The site on this conjugal transfer protein from Sulfolobaceae posed a problem of mixed chemistry: a binder had to cover aromatic and aliphatic side chains spread over helices, strands and loops while accommodating the hydroxyls, charges and backbone groups among them. Every structure and outcome described here was computed, and none was measured.

Target sequence: MEESEKYLLALLKASWEDEAKLTLNEIQFIMFLLEKELGVELNLDFTPSIFGPYSLNLKETLKRLVSQGIVEVIKSVSLSTFDIYVLRNNVEVEIEDNVMNFFRYWIRKDYYEIFKYLLVSYGSYFDTPMTRR

Starting minibinder, 89 residues: MDPEEMAQVVKLLIIFAKKTLKNHGNDTKSPEYLIVVKFFSSVEAFLGVKFPDHAKIMALTKEALEAVKSDLSKFIKTLEKILKEVEKQ

The binder lay against the target mainly through helix 2, with additional contacts from helix 1. Each mutant was compared with the parent sequence, meaning the best design at that point.

The first edit was A to I at position 45, in helix 2, where alanine touched target Y112 and F115. Predicted affinity was much higher, and the edit was kept. Isoleucine retained both contacts and reached target K116, probably filling space that a methyl group left empty. The gain came although binder F46 and V49 lost contact with target L119, and F46 with target F126.

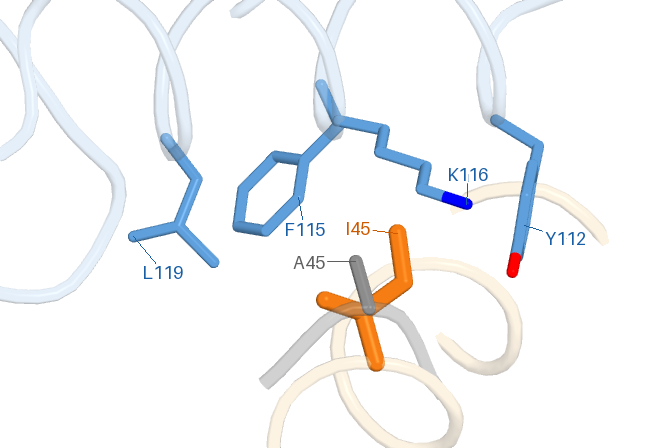
A to I at position 45 beside target Y112, F115 and K116, with the old side chain gray, the new one orange and the target residues blue. Each close-up shows one of several predicted models, with close polar atoms joined by dashes; only those that persist from model to model count as bonds in the text.

The binder's first residue, in a loop that grazed target T128 and P129, was edited from M to W. This mutant was a much poorer predicted binder. Tryptophan rested against target I50, and binder E5 gained a salt bridge to target R132, so the contacts did not explain the loss.

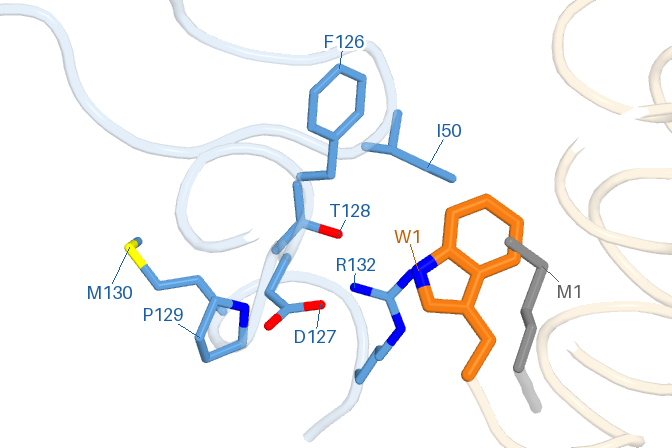
M to W at position 1, with target I50, T128, P129 and R132.

I to V at position 45 shortened the side chain lying against target Y112, F115 and K116. Predicted affinity was lower. Valine touched the same residues, and binder F46 regained target L119 and F126, but the smaller side chain presumably filled the space less completely.

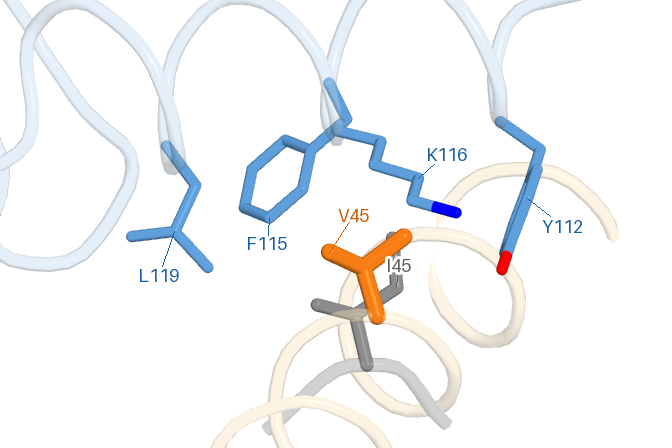
I to V at position 45, with target Y112, F115 and K116.

E to K at position 44 reversed a charge in helix 2 that only brushed target Y112. The edit was predicted to be strongly deleterious. The binder could not be placed reliably, leaving the structural cause unknown.

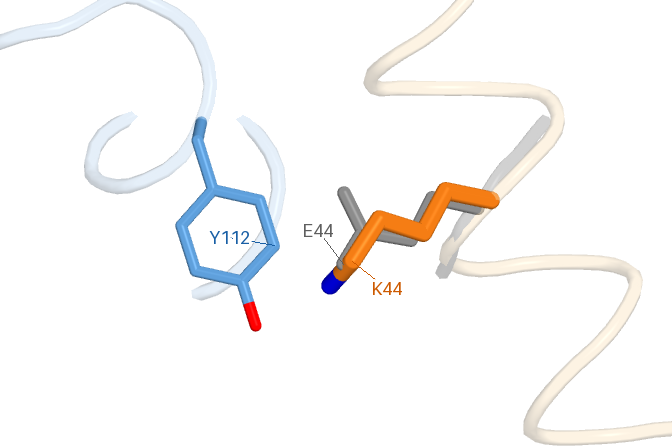
E to K at position 44, beside target Y112.

P to F at position 31 replaced a helix 2 proline that sat against target I74. The mutant came out far behind in the prediction. The ring additionally reached target K21 and I84, while binder K38 gained contact with target T23 but lost its hydrogen bond to the K21 backbone and its packing against target E26. The added bulk may have displaced this polar anchor.

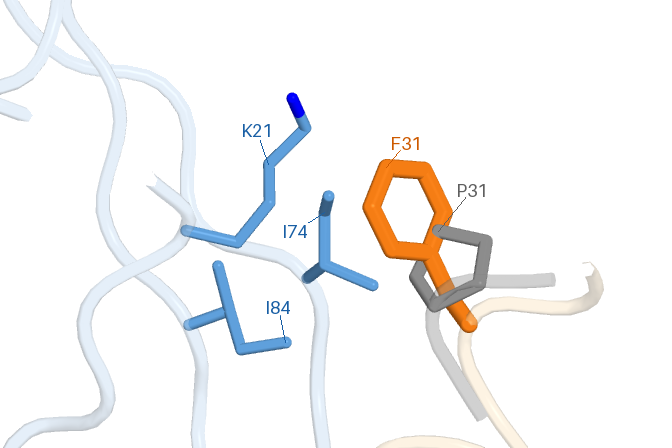
P to F at position 31, among target K21, I74 and I84.

One mutant combined M to I at position 1, near target T128 and P129, with F to Y at position 46, a helix 2 residue touching target I50, F51 and F115. Predicted affinity was much lower. Isoleucine met target I50 and T128, and tyrosine hydrogen-bonded to the I50 backbone while keeping both aromatic neighbours. This mutant alone could not separate the two effects.

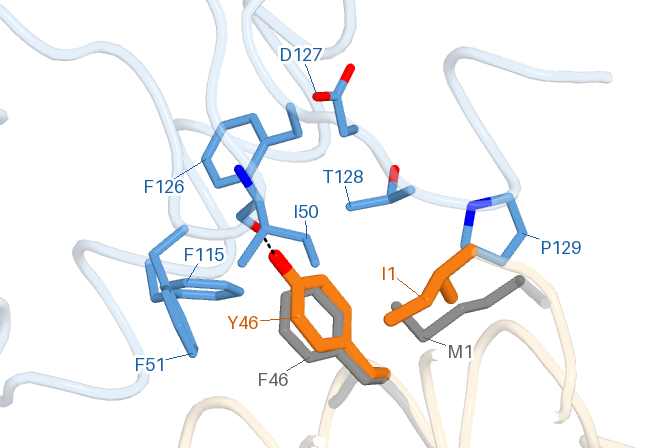
M to I at position 1 and F to Y at position 46, with target I50, F51, F115 and T128.

E to Y at position 5 altered a helix 1 residue that had no consistent target contact in the parent sequence. It was predicted to be very harmful. Tyrosine reached target I50, but binder L12 lost target L79, suggesting that the large ring shifted helix 1.

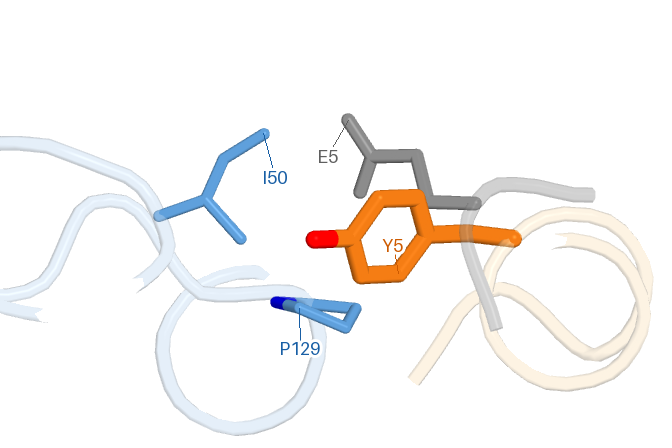
E to Y at position 5, with target I50 and P129.

M to Y at position 1 replaced the methionine that skimmed target T128 and P129. The result was a far poorer predicted binder. Tyrosine found no lasting partner, although losing such faint contacts hardly accounted for so large an effect.

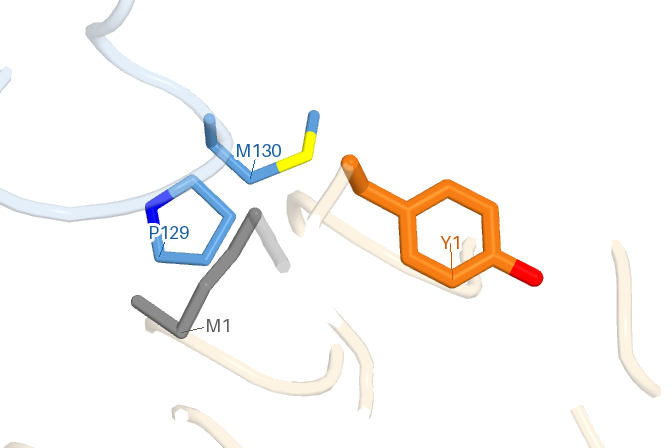
M to Y at position 1 near target P129 and M130, with the old binder superimposed on the new pose.

F to Y at position 46 was then made alone, adding a hydroxyl to the ring beside target I50, F51 and F115. Predicted affinity was much lower. Tyrosine formed a hydrogen bond to the target I50 backbone and here lost contact with F51. In both mutants carrying it, that bond probably failed to repay the cost of burying a polar group.

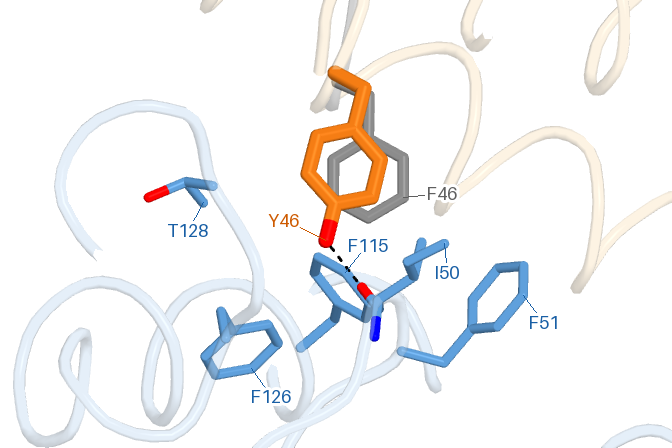
F to Y at position 46, among target I50, F51 and F115.

E to V at position 5, which lacked a steady partner, was paired with S to A at position 42, where the helix 2 serine touched target F51 and F115 and hydrogen-bonded to target Y111. The pair came out behind in the prediction. Valine grazed target I50, and alanine kept the packing without the hydrogen bond. That missing bond was a plausible cause, but neither edit was tested alone.

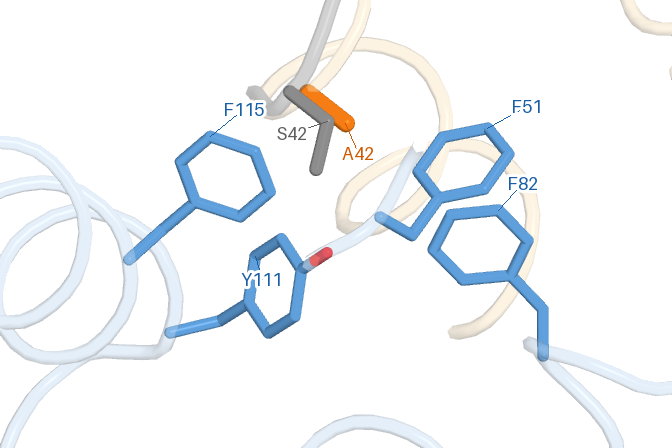
S to A at position 42, with target F51, Y111 and F115.

S to M at position 42 put a long side chain in place of the serine held among target F51, Y111 and F115. This was predicted to be highly deleterious. No dependable binding arrangement emerged. Methionine could not replace the hydroxyl and may have been too large for the space.

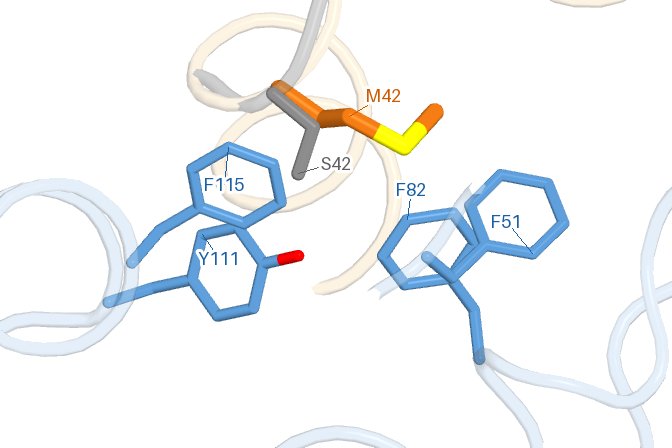
S to M at position 42, with target F51, F82, Y111 and F115.

M to Y at position 1, near target T128 and P129, was combined with I to W at position 45, which contacted target Y112, F115 and K116. Predicted affinity was far lower, and the binder's placement was uncertain. Tryptophan may have overfilled its site, but the position 1 edit had already caused a large predicted loss by itself.

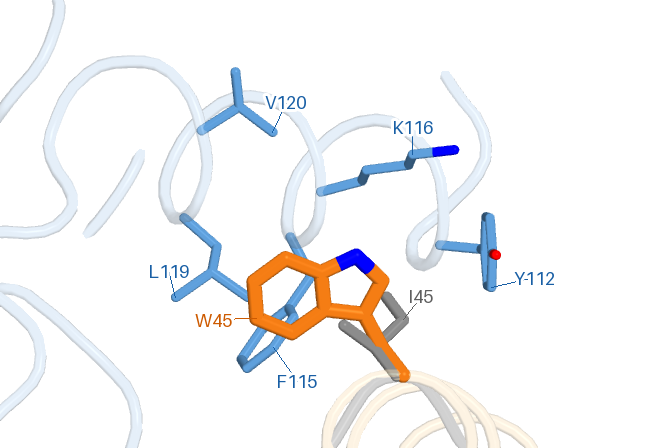
I to W at position 45 near target Y112, F115 and K116, with the mutant superimposed on the earlier design's pose.

F to T at position 16, in helix 1, replaced a ring that leaned on target S76. The mutant was a much better predicted binder and became the parent sequence. Threonine hydrogen-bonded to target S78, which binder L12 now also touched, while binder L34 lost target K21. A polar side chain apparently suited this serine-rich loop better than a phenyl ring did.

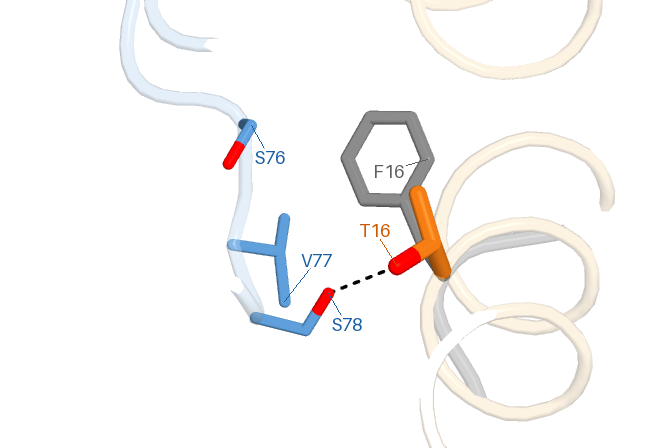
F to T at position 16, beside target S76, V77 and S78.

E to L at position 5 replaced a glutamate that now lightly touched target I50. The edit was predicted to be neutral and was not kept. Leucine settled against I50, and binder E44 against target Y112, but these contacts were perhaps too peripheral to matter.

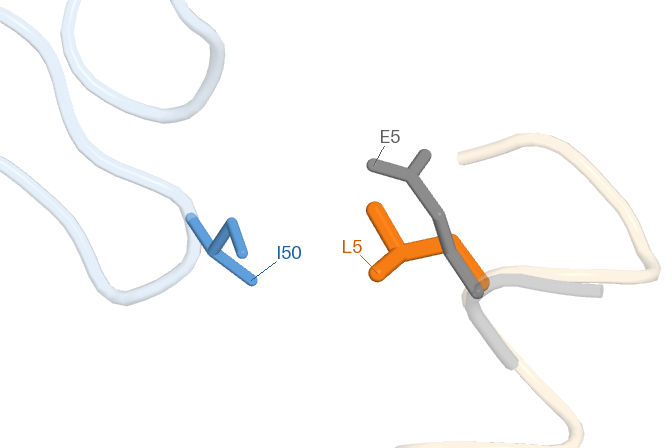
E to L at position 5, beside target I50.

T to E at position 16, where threonine bonded to target S78, was made together with L to R at position 65, a helix 3 residue without regular target contact. The mutant came out ahead in the prediction, and both edits were carried forward. Glutamate hydrogen-bonded to target S76 and S78 and to the backbone of V77 and S78, whereas arginine only brushed target Y112. Binder E44 gained Y112, while binder L12 and F46 lost target L79 and I50, respectively. The carboxylate, able to accept bonds from both hydroxyls and backbone amides, was the likelier source of the gain.

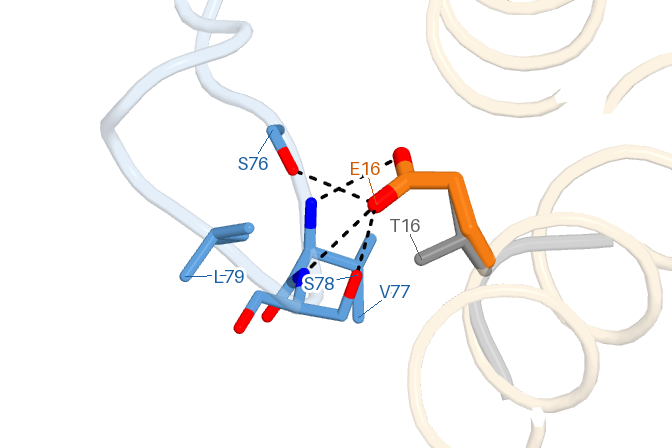
T to E at position 16, with target S76, V77, S78 and L79.

R to T at position 65 removed the arginine at the edge of target Y112. The edit was predicted to be harmless but offered no gain, so arginine stayed. Threonine made no persistent contact, supporting the inference that the preceding gain came from binder E16.

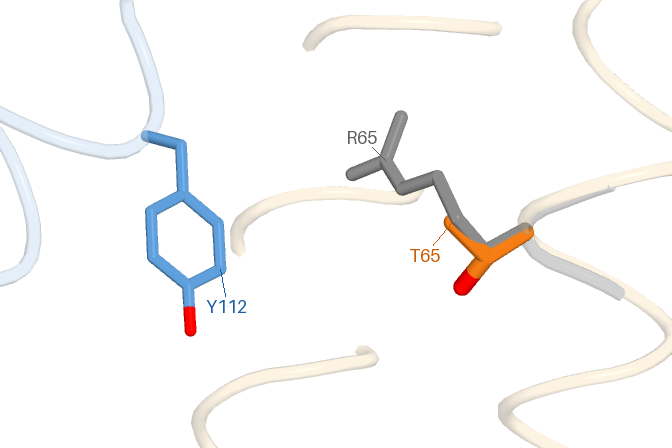
R to T at position 65, near target Y112.

The best design overall carried A to I at position 45, F to E at position 16 and L to R at position 65. Its predicted affinity was much higher than that of the start, and its interface was modelled with confidence.

Final sequence: MDPEEMAQVVKLLIIEAKKTLKNHGNDTKSPEYLIVVKFFSSVEIFLGVKFPDHAKIMALTKEAREAVKSDLSKFIKTLEKILKEVEKQ

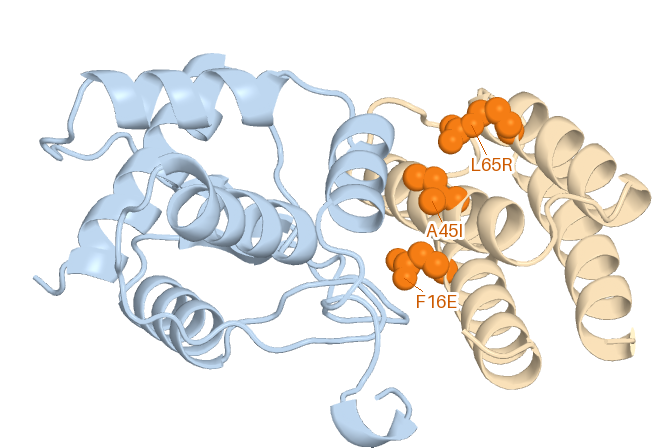
The final complex, with the target pale blue, the binder pale orange and the side chains that differ from the start as orange spheres.

The predictions favored a binder that matched each part of the site separately. Along helix 2, this meant phenylalanines at 39 and 46 against the hydrophobic surface around target F51, and isoleucine at 45, in preference to alanine or valine, against target Y112, F115 and K116. The favored polar anchors were a small hydroxyl side chain at 42 for target Y111 and lysine at 38 for target E26 and the K21 backbone, although positions 38 and 39 were never varied. On helix 1, position 16 did best with a hydrogen-bonding side chain, most likely glutamate, facing the target loop from S76 to S78. The predictions disfavored aromatic residues at binder positions 1, 5 and 31, methionine at 42, lysine at 44 and tyrosine at 46, even where these added contacts.